User: The target is a nicotinamidase-related amidase from Pseudomonadota: MTLHQFDHDIDPGRTALVLIECQNEWLAPDGKLQLVIEDRPQFERAAKGALTLLQLARDAQMSVAHVGLRFAEGHPEMGAGGFGLRGAIKQFGTFPSASPASEFAPGFTPRTGEFVVRGRVGGSAFAGSNLDIWLRNNAIDTVILAGFALHVCVESSLRAAHDLGYFSYVAQDATAAFNSAQRKHVLDDVVPHFGKALSNANLQSLLSTFQELSA

The starting minibinder is: SSGSTAFAKKYPQQSKILRRTVAEYRERNKDLPEKDQRPGIESMIEFFLGVNGDEEDARSALEDVS

How does it sit?

Model: All structures and outcomes here are computed, not measured. The binder's second and third helices surround target L35 and F92, with the following loop reaching target F178. Binder E24 forms a salt bridge with target K32, while binder Q13, R20 and R28 hydrogen-bond to the target's backbone.

User: What happens with the binder edits F48L and G53L?

Model: The mutant ranks better and becomes the incumbent, the best design so far. F48 touched target L35; the smaller L48 also reaches target F92, perhaps fitting between them more easily. Position 53 makes no lasting contact either way, but neither edit is tested alone.

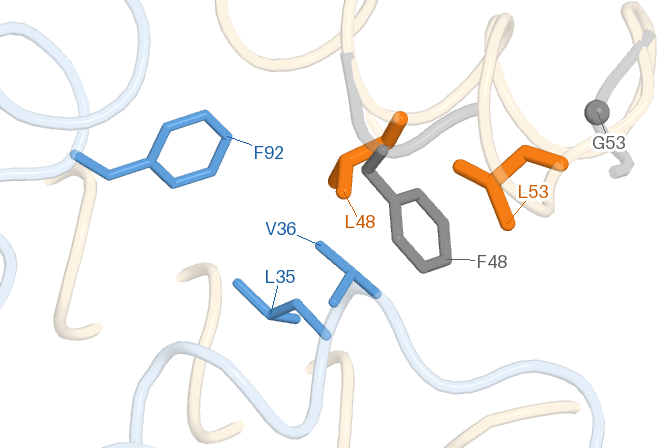
F48L and G53L near target L35, V36 and F92, with old side chains gray, new ones orange and target residues blue. Here and below, any dashes link polar atoms that lie close in one sampled model; some don't hold up in repeat predictions, and the text doesn't count them.

User: And N52T?

Model: It is predicted to bind better and is kept. Threonine preserves this loop residue's hydrogen bond to the target's L35 backbone and adds contact with target V36, I37 and E38, plausibly through its methyl-bearing branch.

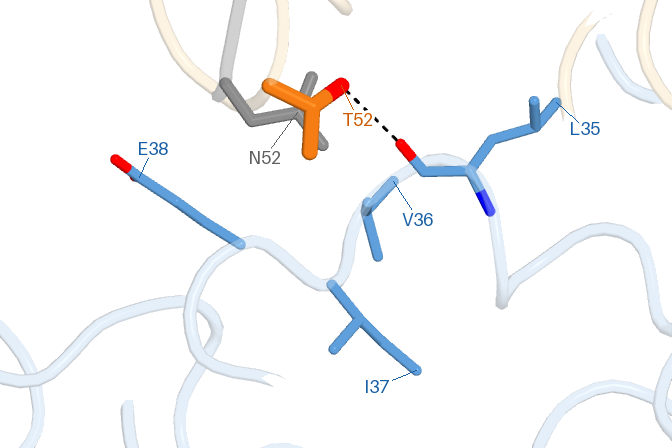
N52T beside target L35, V36, I37 and E38.

User: What about Q14Y?

Model: The mutant ranks far worse and is dropped. Q14, in helix 2, lay against target L35; Y14 instead hydrogen-bonds to target N179. Binder Q13 and R20 lose their bonds to target P29 and D30, suggesting a shifted pose.

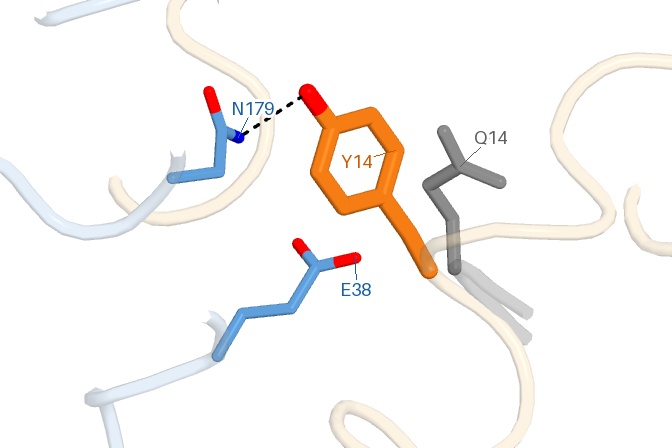
Q14Y with target E38 and N179, the old binder overlaid on the new pose.

User: M44Y?

Model: The modelled interaction gets much weaker. In helix 3, M44 touches target Q91 and F92, while tyrosine retains only F92. A rigid ring probably follows this surface less well than flexible methionine.

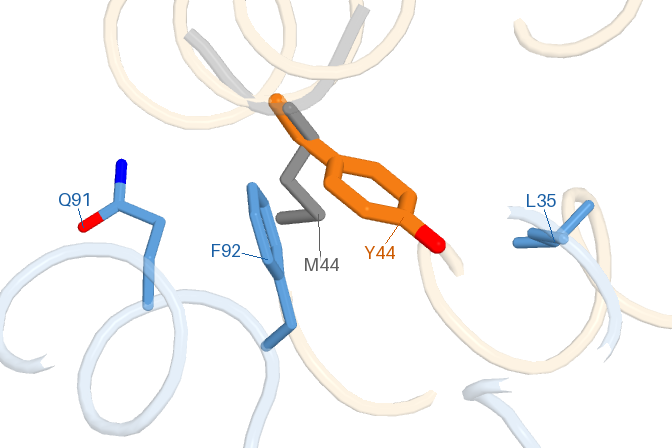
M44Y near target L35, Q91 and F92.

User: Suppose Q14Y comes with D36E.

Model: That ranks far worse, with no reliable placement of the binder. Q14 touched target L35 and binder D36 had no stable contact, but what replaces that arrangement is unknown.

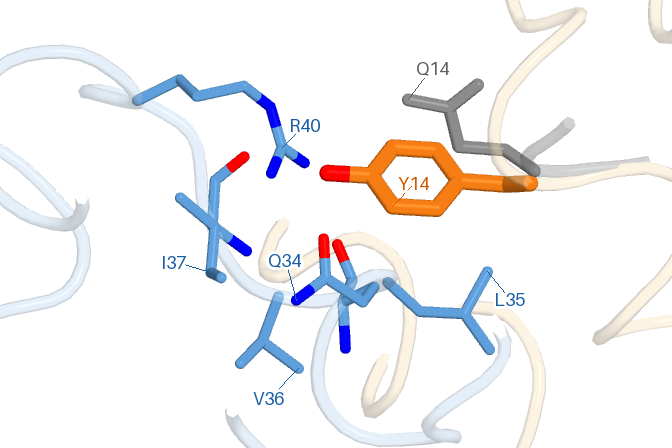
Q14Y overlaid on the earlier pose, near target Q34, L35, V36 and R40.

User: How about R20H, R28K and M44R?

Model: Together they are expected to hurt badly, and the pose is uncertain. The original arginines bonded to the target backbone at D30, K90 and Q91, which shorter side chains may struggle to reach. M44R also puts charge where methionine met target F92.

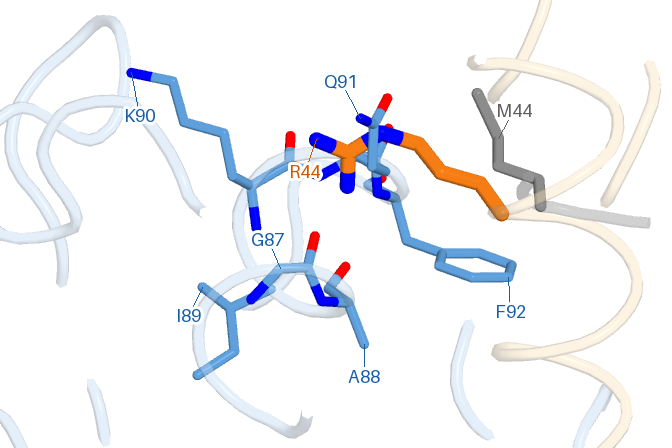
M44R overlaid on the earlier pose, near target A88, Q91 and F92.

User: And Q14Y, D36E and P39E?

Model: This mutant ranks better, and all three edits enter the incumbent. Y14 keeps glutamine's contact with target L35 and adds a hydrogen bond to its backbone. Binder G40 gains a backbone bond to target Q91, and binder R28 no longer crowds the like-charged target K32.

Only P39E separates this from the mutant with Q14Y and D36E, yet neither position 36 nor 39 steadily touches the target. Replacing proline may let helix 3 settle differently.

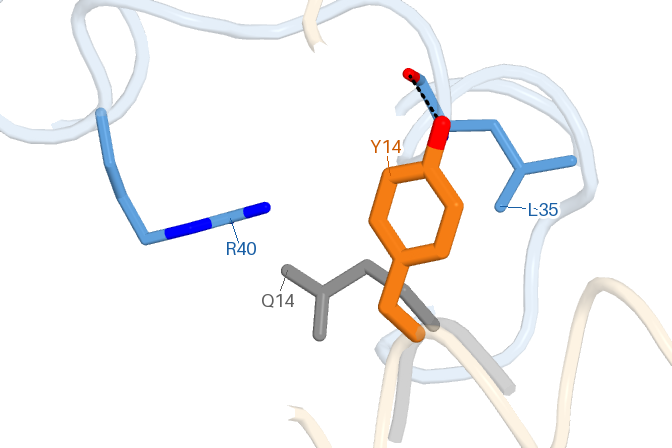
Q14Y beside target L35 and R40.

User: What does Y25E do?

Model: It is predicted to bind far worse, leaving no dependable pose. Y25 only grazes target Q91, so contacts explain little; its ring might support the binder's own fold.

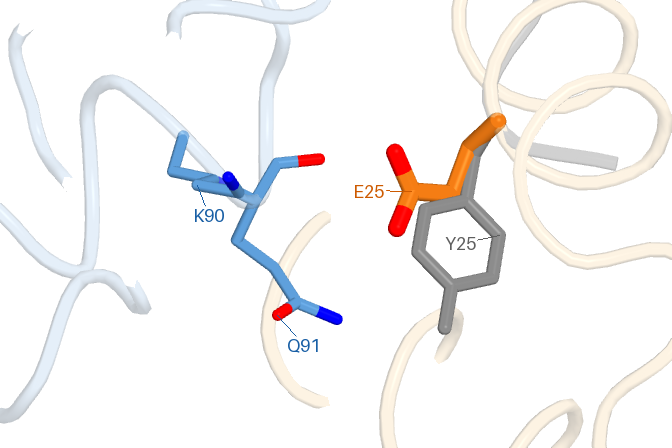
Y25E overlaid on the earlier pose, near target K90 and Q91.

User: Y14F, I17E and E24L?

Model: The ranking is far worse, and the binder's position is unresolved. The edits remove the hydroxyl available to bond with target L35, bring negative charge beside target D30 and L35, and abolish the salt bridge to target K32. Any could contribute.

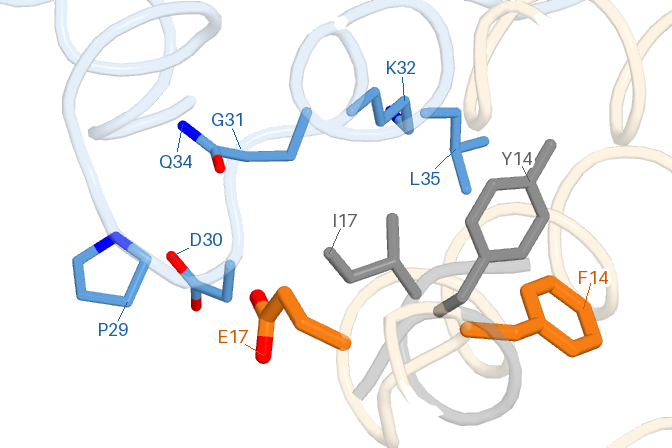
I17E and Y14F overlaid on the earlier pose, near target D30, Q34 and L35.

User: What if Y14Q and T52N come with R59K?

Model: The modelled interaction gets weaker. Q14 touches target L35 without tyrosine's hydrogen bond, and binder R28 again nears target K32. N52 swaps threonine's close fit against target I37 for a backbone bond, while position 59 makes no stable contact. The two reversions are plausible causes, though not separated.

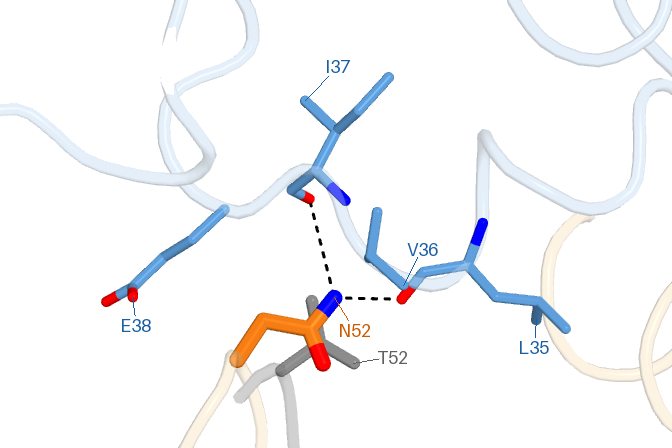
T52N beside target L35, V36, I37 and E38.

User: Consider Y25W, I41V and L48M.

Model: They are expected to hurt considerably. W25 leans more fully on target Q91, but V41 loses isoleucine's faint touch there, and M48 keeps target L35 while losing F92. Binder Y14's bond moves from target L35 to I37, and R28 nears target K32. The extra tryptophan contact apparently cannot compensate.

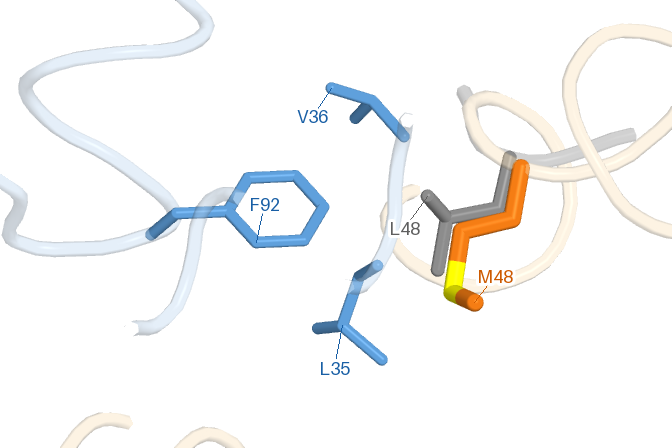
L48M near target L35, V36 and F92.

User: E24I, Y25R and F47E?

Model: This mutant ranks far worse and cannot be placed with confidence. It gives up the salt bridge to target K32 and the ring near target Q91. It also puts a carboxylate where F47 covered target A88 and F92, probably a poor match for that nonpolar patch.

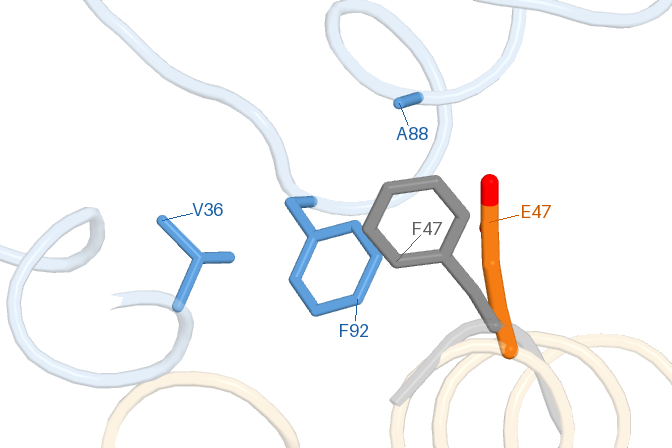
F47E overlaid on the earlier pose, near target V36, A88 and F92.

User: And R28K alone?

Model: It ranks about the same, so the incumbent keeps arginine. Lysine holds the backbone bond to target K90 but loses the one to Q91, which therefore seems dispensable.

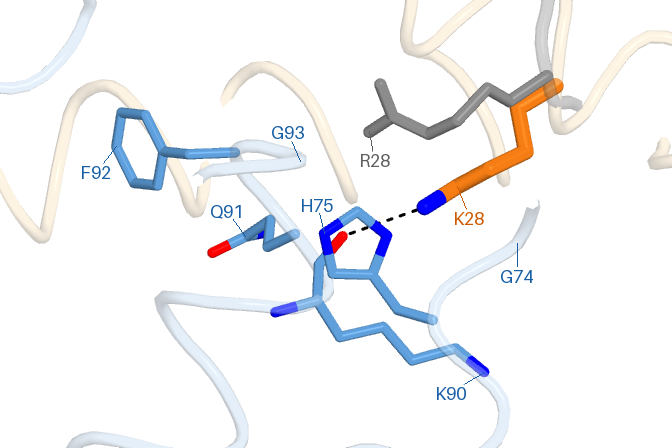
R28K near target K90, Q91 and F92.

User: What about I17T, E24I and R28M?

Model: Predicted binding is far worse, with no trustworthy pose. Threonine offers less nonpolar surface than I17 laid against target D30, Q34 and L35. The other replacements cannot form the salt bridge to target K32 or the side-chain bonds to K90 and Q91.

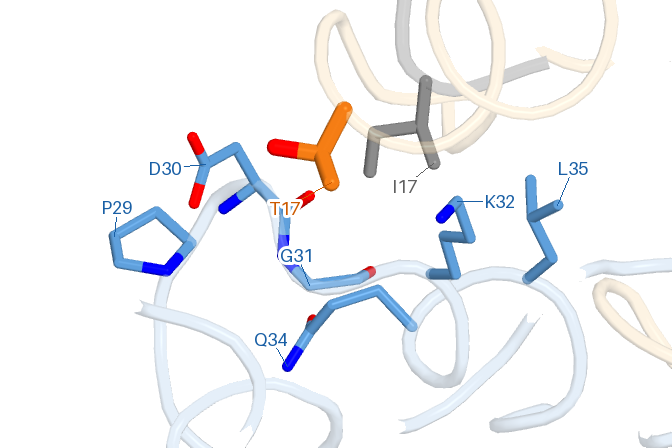
I17T overlaid on the earlier pose, near target D30, Q34 and L35.

User: L18I, G40Y and L48I?

Model: The trio ranks far worse, and its docking is uncertain. Both leucines touched target L35, and isoleucine branches closer to the backbone, possibly spoiling that fit. Tyrosine adds bulk where G40 came close enough to bond to target Q91.

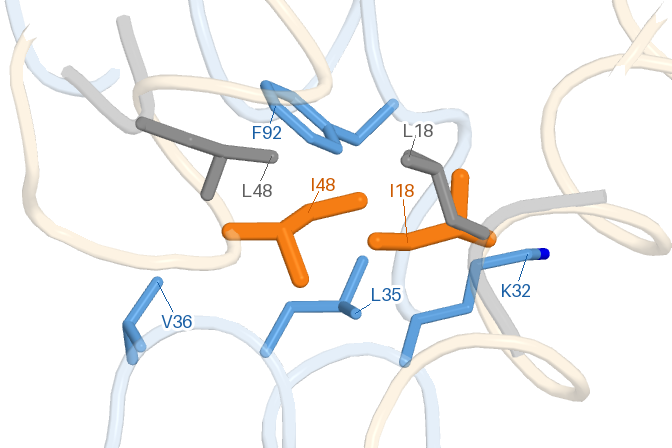
L48I and L18I overlaid on the earlier pose, near target L35, V36 and F92.

User: How do R28K, F47L and L48K fare?

Model: They are expected to hurt greatly; no convincing pose emerges. R28K alone was neutral, so suspicion falls on shrinking F47 beside target A88 and F92, and on placing a charge where L48 met target L35 and F92.

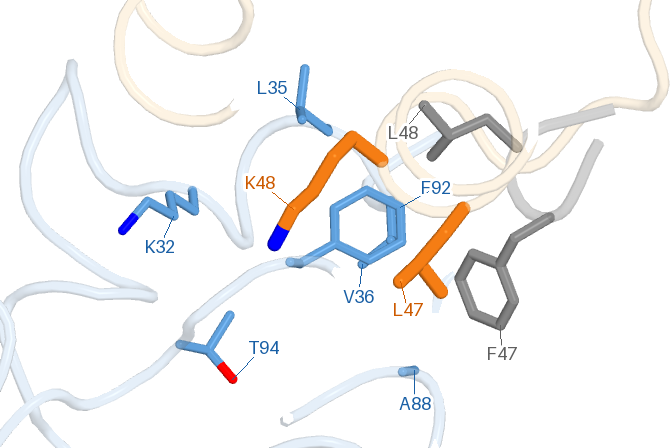
L48K and F47L overlaid on the earlier pose, near target L35, A88 and F92.

User: Q13M, Y14L and T21F?

Model: The mutant ranks far worse, without a reliable pose. Methionine and leucine lack the polar groups to bond with the target backbone at P29 and L35. Phenylalanine may also overcrowd T21's place against target K32 and F92.

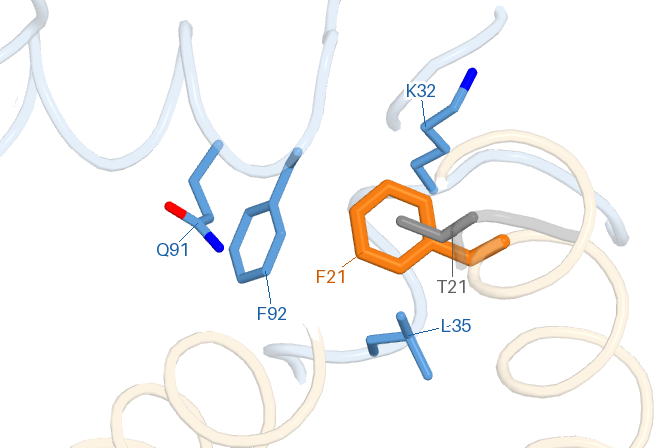
T21F near target K32, L35, Q91 and F92.

User: And L18M with V51D?

Model: The modelled interaction becomes far weaker. M18 still touches target L35, but D51 loses valine's contact with target V36 and sets a charge against target F178, probably unfavorably. Binder Y14 also trades its bond to target L35 for bonds to Q34 and I37.

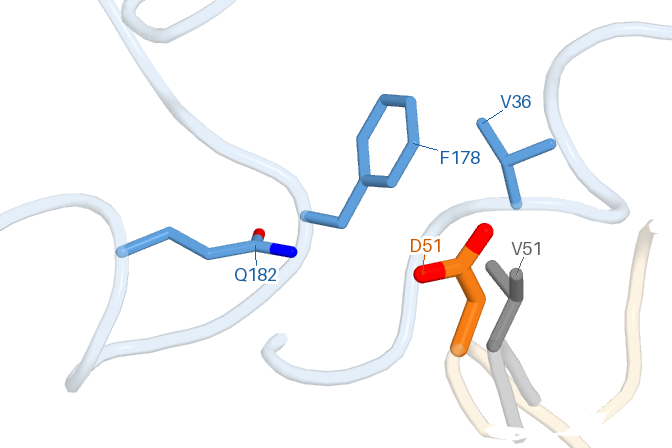
V51D near target V36, F178 and Q182.

User: Which design is best overall, and what does this target want?

Model: The incumbent, carrying Q14Y, D36E, P39E, F48L, N52T and G53L, ranks far better than the start and has a confidently predicted interface: SSGSTAFAKKYPQYSKILRRTVAEYRERNKDLPEKEQREGIESMIEFLLGVTLDEEDARSALEDVS

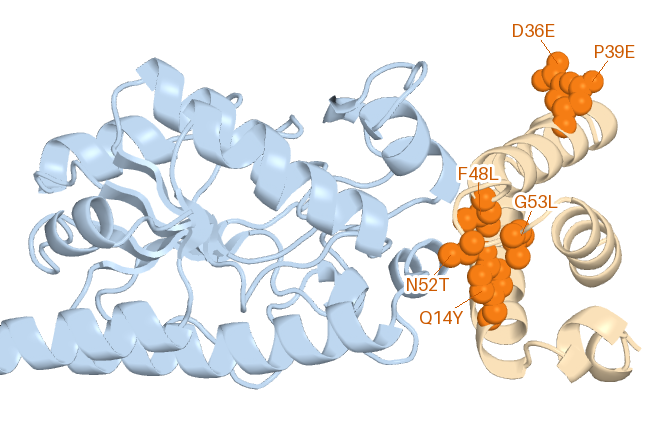
The final complex, with the target pale blue, the binder pale orange and changed side chains as orange spheres.

The predictions favor nonpolar cover for target L35, V36, A88, F92 and F178, supplied by binder I17, L18, M44, F47, L48 and V51, with modestly sized T21 alongside. Around that core they favor an acid at binder position 24 facing target K32, and hydrogen bonds to the target backbone from Q13, R20, T52 and arginine or lysine at 28. Y14 is favored only in designs that also carry P39E. Y25 is worth keeping despite its slight contact, and G40 leaves room for a close approach to target Q91.

They disfavor tyrosine at 44 and glutamate at 25. Charges in the nonpolar core, added bulk at 21 or 40 and loss of the salt bridge also look best avoided, though that evidence comes only from combined edits.